The target is a phage protein with this sequence: MARYRKKPVEIEAVRWTEDEPMCKLVDFANGLVKLDDVDQEFTVYDRLHDTWVKFEYGDWILKGIQGEFYPCRNDVFESTYEAVDA

The starting antibody Fv, numbered sequentially along each chain, was: VH: QVQLQESGPGLVKPSETLSVTCTVSGGSISIIGYGWGWIRQPPGKGLEWIGSIFYNGSTDYNPSLKSRVTISVDTSKNQFSLKLSSVTAADTAVYYCARFMVDYLNRSLEFILLAADHWGQGTLVTVSS VL: DIQMTQSPSTLSASVGDSVTITCRASQSIDNLLAWYQQKPGKAPKLLIYKASSLESGVPSRFSGSGSGTEFTLTISSLQPDDFATYYCQQAKSTSLTFGQGTKLEIK

Predicted complex (target, then binder):
């Protein structure tokens, strides 16, 4: 089995925090956020997997390289991403 | 590019109902994360919030106006409307429709209106015999 | 209801000045305060929300601070476009209220 290294990429992301209201996450995700009626949980649409993925307060919404949106827990985000110097 | 435009009669007789409609373009009125509301400004005076309607159809009204106010939505036309009953000269004002940023506090499903980030141009409604 | 009181009611200043406008709440509103700018004949424009968060497209010479009951809007290096009336608005209660306004005039 061959080993590969993933090419580095820069992505845009927004975190749901006290400083960043839900409407900014919704705008970032092009309006593709809804509340799941059964679980009363927020979801964002990931068009690459054709699925609505649950997210919660403190999570990030990431914009993938193909323009898809998906959530990421903060502990995972901090371990895998770093800020790009302006 | 969300845009809001007020329409309605500019003149209303005392004791009748004031009615203004806001047409929203460049975005859906049903979008989660936003509320839709009315703010008025009497000539030469300050701003007064009238009420708001949310994506889920719930409403909040200014307590001083609540008995006379109805805000409604027509999703098929992407519009929301204000009706203010039993008007007097004190209701003469520029009426603005606005989009309100909504936030969910912490992990609660309760939400608040933060601020109006988009406004219509306003329409003067005069209450006069 | 939460009463919002602005000071001063009128402020005269010159291009290039820095000015501060104060808004005081009758009870704590945490950081749930917004600032608006309004020019004659125009709708208000959102500048700041949550006391210090600058709305997109608003110049960085505008800044807000405060929490609890006392808040300030600071405009550094005034430009001709900044002469307008400024309003604060609380978002703590479900009955939104505005301050009475502060008119910023050219000296």
């Amino acid at each position: 089995m061959a080993r590969y290294r993933k090419k580095p990429v820069e992505i845009e992301a927004v975190r749901w925090t006290e400083d960043e209201p839900m409407c900014k996450l919704v705008d970032f995700a092009n309006g593709l956020v809804k509340l799941d009626d059964v679980d009363q949980e927020f979801t964002v649409y990931d068009r690459l997997h054709d699925t609505w993925v649950k997210f919660e307060y403190g999570d990030w919404i990431l914009k993938g390289i193909q323009g898809e949106f998906y959530p990421c827990r903060n502990d995972v985000f901090e371990s895998t991403y770093e800020a790009v110097d302006a | 590019q969300v845009q809001l435009q007020e329409s309605g009669p500019g003149l209303v007789k005392p004791s009748e109902t004031l009615s203004v409609t806001c047409t929203v373009s460049g975005g859906s009125i049903s979008i989660i994360g936003y509320g839709w509301g009315w703010i008025r400004q009497p000539p030469g005076k300050g701003l007064e919030w009238i009420g708001s309607i949310f994506y889920n159809g719930s409403t909040d009204y200014n307590p001083s106006l609540k008995s006379r106010v109805t805000i409604s939505v027509d999703t098929s036309k992407n519009q929301f409307s204000l009706k203010l009953s039993s008007v007097t000269a004190a209701d003469t004002a520029v009426y603005y429709c606005a989009r309100f940023m909504v936030d969910y506090l912490n992990r609660s499903l309760e939400f608040i209106l933060l601020a109006a980030d988009h406004w219509g141009q306003g329409t003067l409604v005069t209450v006069s015999s | 209801d939460i009463q919002m009181t602005q000071s001063p009611s009128t402020l005269s200043a010159s291009v290039g000045d820095s000015v501060t406008i104060t808004c005081r709440a009758s009870q704590s509103i945490d950081n749930l305060l917004a600032w608006y700018q309004q020019k004659p004949g125009k709708a208000p424009k959102l500048l700041i929300y949550k006391a210090s968060s600058l709305e997109s497209g608003v110049p960085s010479r505008f800044s807000g601070s405060g929490s609890g009951t006392e808040f300030t809007l600071t405009i550094s290096s005034l430009q001709p476009d900044d002469f307008a009336t400024y309003y604060c608005q609380q978002a703590k209660s479900t009955s939104l209220t505005f301050g009475q306004g502060t008119k910023l005039e050219i000296k």

Every structure and binding outcome here is a computed prediction, not a measurement.

## Heavy Gly33Ala + Leu109Tyr

Heavy Gly33 in CDR-H1 grazed target Cys23, while heavy Leu109 in CDR-H3 lay against target Leu35, Gln40 and Phe42. Predicted binding moved downward from the starting design, which remained the parent, the best design so far.

Alanine reached target Cys23 and Val26, but tyrosine missed Phe42. Heavy Ile32 also lost target Val26, and light Tyr49 lost target Lys24, so the losses probably outweighed the gain.

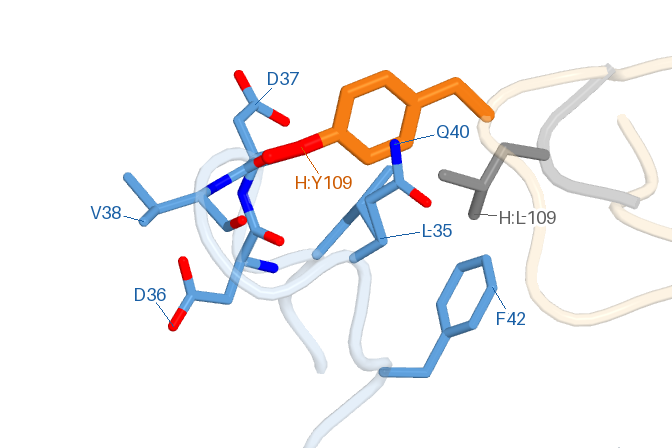
Heavy Leu109Tyr near target Leu35, Gln40 and Phe42, with the old side chain gray, the new one orange and the target blue. The close-ups each come from a single predicted structure, whose polar contacts are dashed; the discussion ignores those that don't recur across predictions.

## Heavy Gly33Trp + Met101Tyr

Heavy Gly33 and Met101, the latter in CDR-H3, both bordered target Cys23. The substitutions made for a far worse predicted binder. No reliable pose emerged, perhaps because two aromatic rings could not fit beside the target helix.

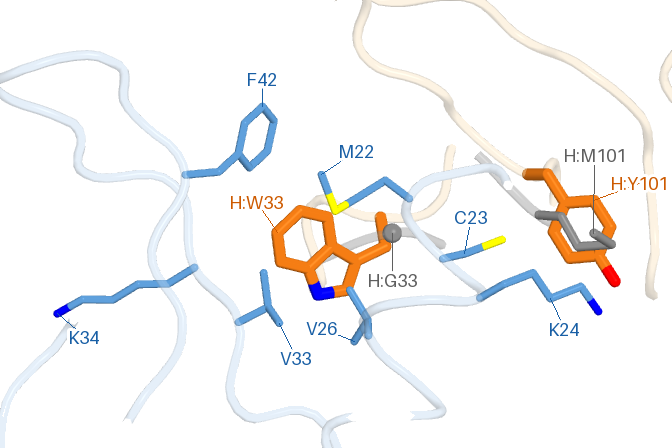
Heavy Gly33Trp + Met101Tyr near target Met22, Cys23 and Val26.

## Heavy Met101Pro + Arg107Pro

In CDR-H3, heavy Met101 rested on target Cys23, while heavy Arg107 had no lasting contact. The computed effect was strongly negative. The complex could not be placed with confidence, though two prolines might well have distorted the loop.

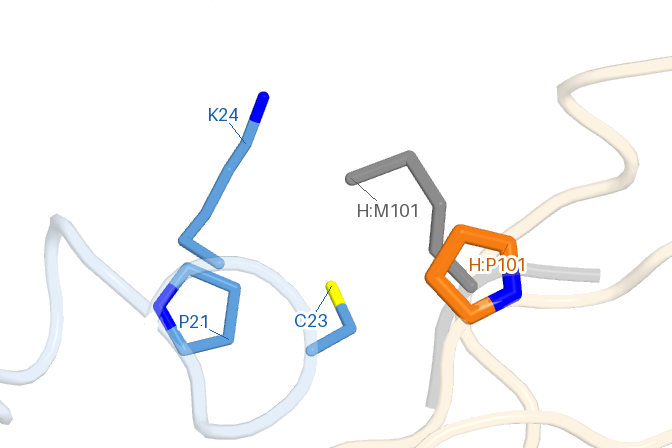
Heavy Met101Pro near target Pro21, Cys23 and Lys24.

## Heavy Met101Val + Tyr104Phe

Heavy Met101 touched target Cys23, and heavy Tyr104 sat against target Trp16, Met22 and Phe42. In the model, binding fell steeply. The pose was uncertain, but short, branched valine may have been a poor stand-in for flexible methionine.

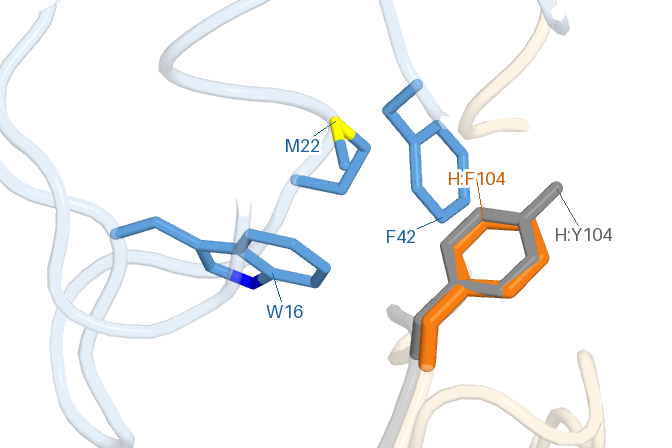
Heavy Tyr104Phe near target Trp16, Met22 and Phe42.

## Heavy Val102Gly + Asn106Gly

Both CDR-H3 residues made only glancing contacts, heavy Val102 with target Pro21, Met22 and Cys23, and heavy Asn106 with target Trp16 and Tyr57. This mutant was a better predicted binder and became the parent.

Heavy Gly102 formed a backbone-to-backbone hydrogen bond with target Cys23, while heavy Gly106 only brushed target Tyr57. Removing the valine side chain plausibly let the loop approach the helix, though neither substitution was tested alone.

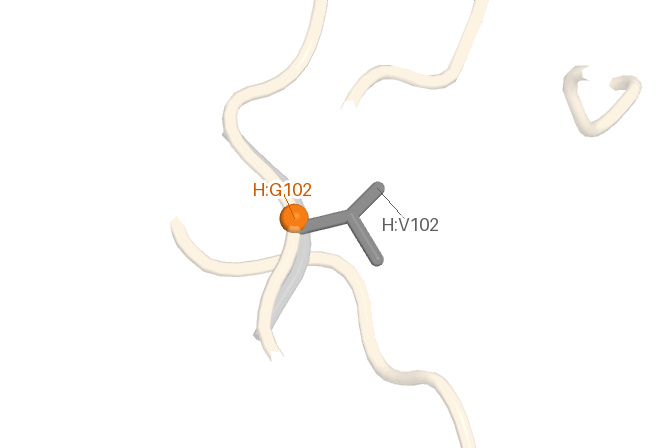
Heavy Val102Gly, with no target residue close enough to draw.

## Heavy Gly102Glu + light Tyr49Asn

Heavy Gly102 held the new hydrogen bond, and the framework residue light Tyr49 leaned on target Pro21 and Lys24. The predicted effect was strongly negative. Glutamate lost the backbone bond and asparagine made no stable contact, apparently removing two supports at once.

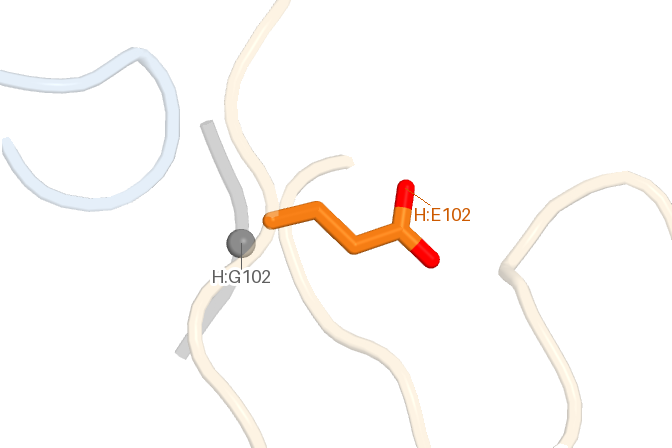
Heavy Gly102Glu, with no target residue near enough to show.

## Heavy Gly33Arg + Tyr34Phe

In CDR-H1, heavy Gly33 skimmed target Met22 and Cys23, while heavy Tyr34 touched target Cys23 and hydrogen-bonded to Asp27. Modelled binding went down.

Arginine reached target Met22, Cys23 and Phe42, and phenylalanine added Val26 but had no hydroxyl for Asp27. Heavy Gly102 and Asp103 also lost their bonds to the target backbone. Extra packing seemingly could not replace those hydrogen bonds.

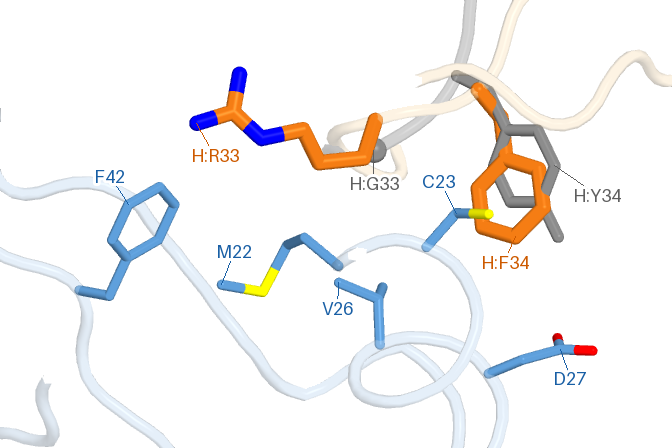
Heavy Gly33Arg + Tyr34Phe near target Met22, Cys23, Val26 and Asp27.

## Heavy Tyr34Glu + Tyr104Pro

Heavy Tyr34 bonded to target Asp27, and heavy Tyr104 covered target Trp16, Met22 and Phe42. The mutant was predicted to be a much worse binder. Glutamate put a negative charge beside target Asp27, and proline lost Met22, suggesting repulsion compounded by thinner packing.

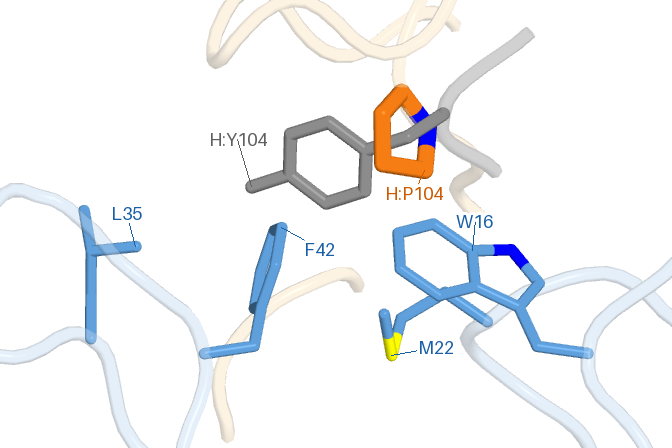
Heavy Tyr104Pro near target Trp16, Met22 and Phe42.

## Heavy Gly33Ile + Met101Val

Heavy Gly33 lay at the edge of target Met22 and Cys23, with heavy Met101 against the same cysteine. The computed effect was severely negative. No dependable pose resulted, as with every earlier replacement of heavy Met101, which suggests that the methionine mattered.

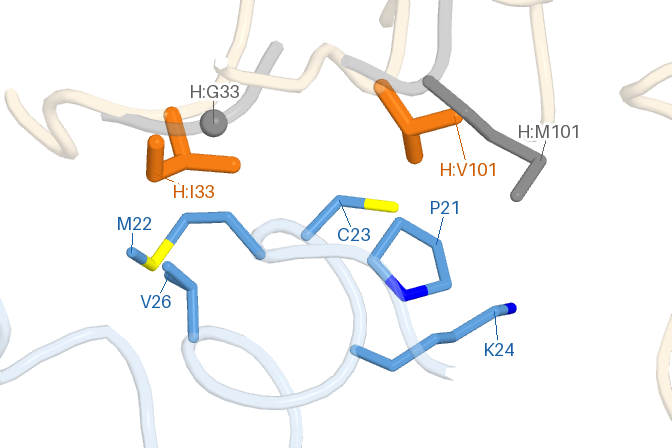
Heavy Gly33Ile + Met101Val near target Met22, Cys23 and Val26.

## Heavy Tyr104Phe + Phe111Glu

Heavy Tyr104 contacted target Trp16, Met22 and Phe42, whereas heavy Phe111, also in CDR-H3, had no consistent partner. Predicted binding moved neither up nor down appreciably, and the parent stayed.

Heavy Phe104 kept all three contacts, so the hydroxyl looked dispensable. That points to valine as the likelier problem in heavy Met101Val + Tyr104Phe.

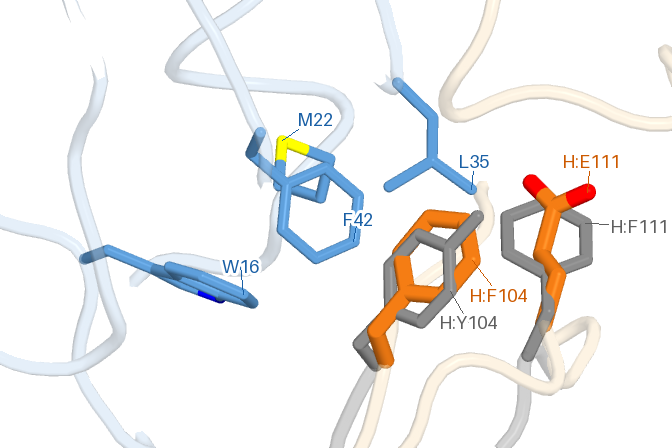
Heavy Tyr104Phe + Phe111Glu with target Trp16, Met22 and Phe42.

## Heavy Gly33Arg + light Tyr49Leu

Heavy Gly33 scarcely met target Met22 and Cys23, and light Tyr49 rested on target Pro21 and Lys24. The pair made for a far worse binder in the model. There was no trustworthy pose to explain why, although both mutants lacking light Tyr49 fared very badly.

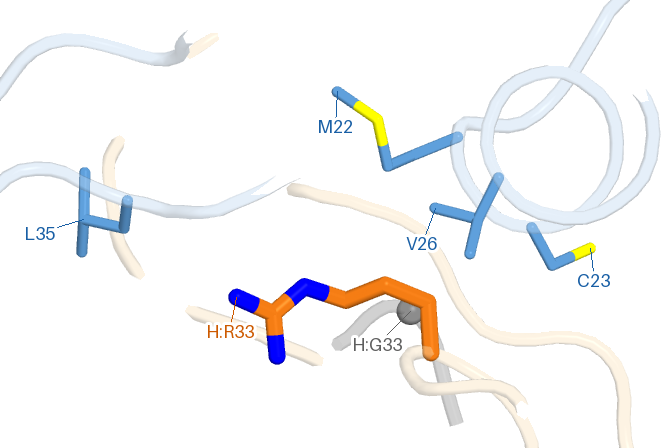
Heavy Gly33Arg near target Met22, Cys23, Val26 and Leu35.

## Heavy Leu109Gly + Phe111Met

In this parent, heavy Leu109 touched target Gln40 and Phe42, and heavy Phe111 had no regular contact. The predicted effect was roughly neutral, and neither substitution was kept. Glycine only grazed target Leu35 and methionine found no partner, so leucine's packing probably contributed little.

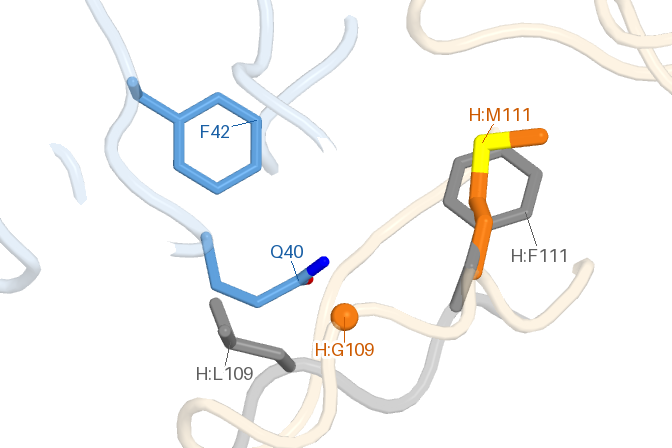
Heavy Leu109Gly + Phe111Met with target Gln40 and Phe42.

## Heavy Tyr104Phe + Leu109Tyr

Heavy Tyr104 and Leu109 shared target Phe42, with the former also touching Trp16 and Met22 and the latter Gln40. Computed binding moved upward, making this the new parent.

Both positions kept those contacts, while phenylalanine added target Leu35 and tyrosine added Trp16. Light Tyr49 gained a hydrogen bond to the backbone of target Asp19, though heavy Ile32 lost target Phe42. Together, the rings may have covered this hydrophobic patch more fully.

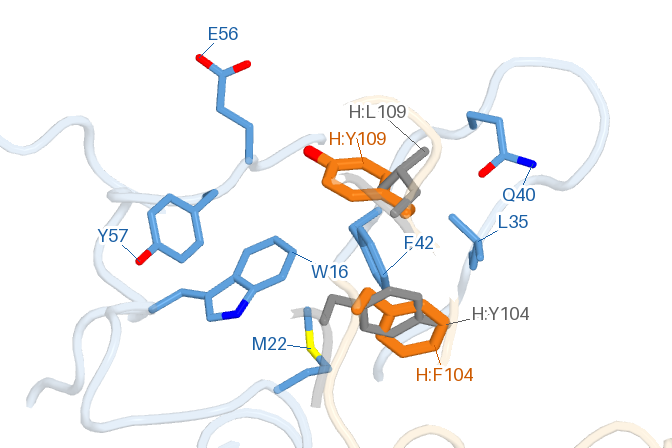
Heavy Tyr104Phe + Leu109Tyr near target Trp16, Leu35, Gln40 and Phe42.

## Heavy Tyr34Asn + light Asn31Ile

Heavy Tyr34 hydrogen-bonded to target Asp27 and the Cys23 backbone, and light Asn31 in CDR-L1 to target Glu18. The result was a worse predicted binder.

The shorter asparagine hardly reached target Cys23, and isoleucine touched Glu18 without bonding. Heavy Ile31 and Ile32 also lost target Val26. The missing hydrogen bonds and looser CDR-H1 packing probably both contributed.

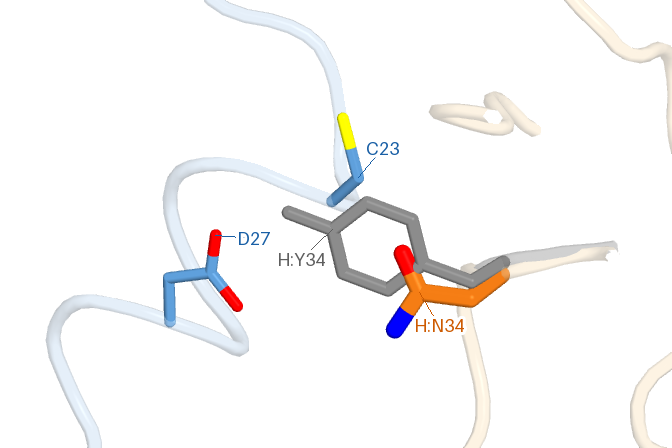
Heavy Tyr34Asn near target Cys23 and Asp27.

## Heavy Gly33Ala + light Lys50Arg

Heavy Gly33 brushed target Cys23, while light Lys50 in CDR-L2 hydrogen-bonded to the backbone of target Glu18. The modelled effect was positive, and both substitutions were carried forward.

Alanine settled against target Met22 and Cys23, and arginine traded the bond for packing against Glu18. A methyl group may have filled a small gap, though its share cannot be separated from arginine's. Heavy Ala33 and Tyr109 had been unfavorable together in the first mutant, so their value apparently depended on the surrounding residues.

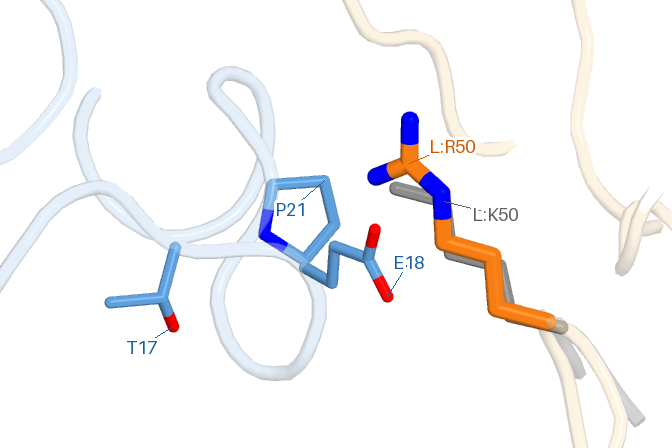
Light Lys50Arg near target Thr17, Glu18 and Pro21.

## Heavy Ile29Val + light Asp30Ser

Neither heavy Ile29 in CDR-H1 nor light Asp30 in CDR-L1 engaged the target steadily. Predicted binding stayed about level, and the parent was retained. The replacements made no stable contacts either, which likely explains the result.

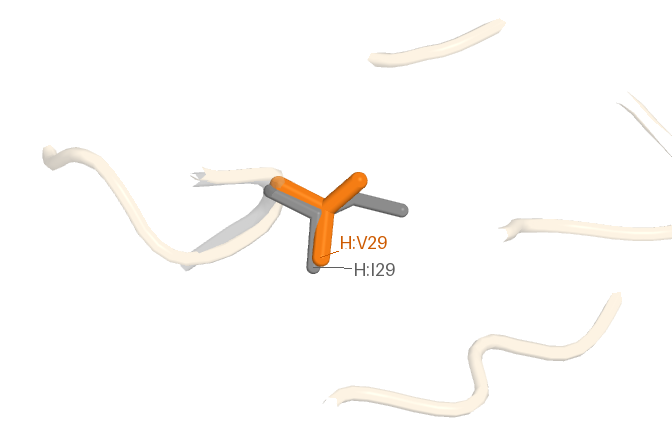
Heavy Ile29Val, with no target residue within drawing range.

## Heavy Asp103Asn + Tyr109Phe

Heavy Asp103 in CDR-H3 lay on target Pro21 and hydrogen-bonded to Trp16 and the Met22 backbone. Heavy Tyr109 touched target Trp16, Gln40 and Phe42. The substitutions made for a far worse predicted binder.

Heavy positions 103, 104 and 109 all lost target Trp16, and the light chain lost hydrogen bonds to target Glu18 and the Asp19 backbone. Two conservative changes seem to have unsettled a whole network.

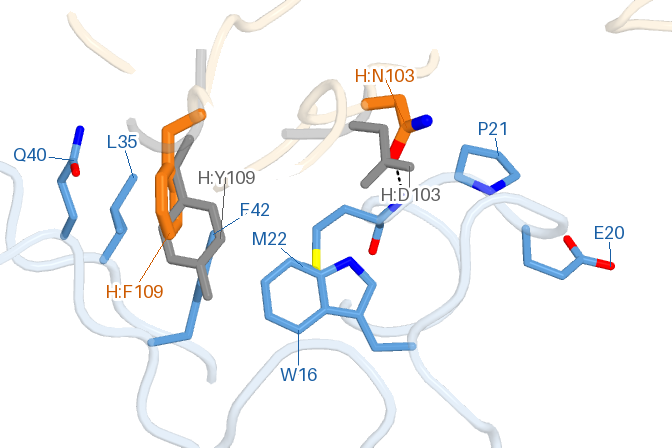
Heavy Asp103Asn + Tyr109Phe near target Trp16, Pro21, Met22 and Phe42.

## The final design and what the target favors

The best design combined heavy Gly33Ala + Val102Gly + Tyr104Phe + Asn106Gly + Leu109Tyr with light Lys50Arg. It had a confidently modelled interface and was predicted to bind far better than the start.

Its sequence was: VH: QVQLQESGPGLVKPSETLSVTCTVSGGSISIIAYGWGWIRQPPGKGLEWIGSIFYNGSTDYNPSLKSRVTISVDTSKNQFSLKLSSVTAADTAVYYCARFMGDFLGRSYEFILLAADHWGQGTLVTVSS VL: DIQMTQSPSTLSASVGDSVTITCRASQSIDNLLAWYQQKPGKAPKLLIYRASSLESGVPSRFSGSGSGTEFTLTISSLQPDDFATYYCQQAKSTSLTFGQGTKLEIK

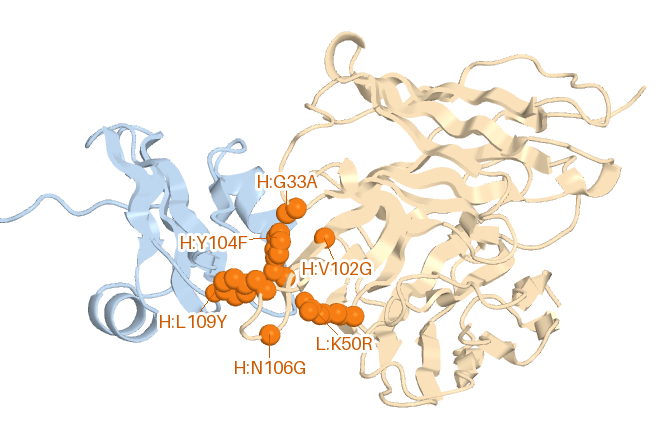
The final complex, with the target pale blue, the binder pale orange and side chains that differ from the start as orange spheres.

Along the target helix from Met22 to Asp27, the predictions favored a close fit. Heavy Ile31 and Ile32 covered target Val26, while a small heavy Ala33, a flexible Met101 and the bare backbone of Gly102 surrounded target Cys23. Heavy Tyr34 supplied a hydroxyl for target Asp27.

Over target Trp16 and Phe42, they favored the aromatic pair of heavy Phe104 and Tyr109, with heavy Asp103 hydrogen-bonding alongside. Light Asn31, Tyr49, Arg50 and Ser53 offered polar side chains to the target loop from Glu18 to Pro21, and light Glu55 formed a salt bridge with target Lys24.

The predictions disfavored anything larger than alanine at heavy 33, an acid facing target Asp27, prolines at the CDR-H3 sites tried, and replacing heavy Tyr34, Met101, Gly102 or Asp103, or light Tyr49. Because every mutant carried two substitutions, these single-position preferences remain inferences.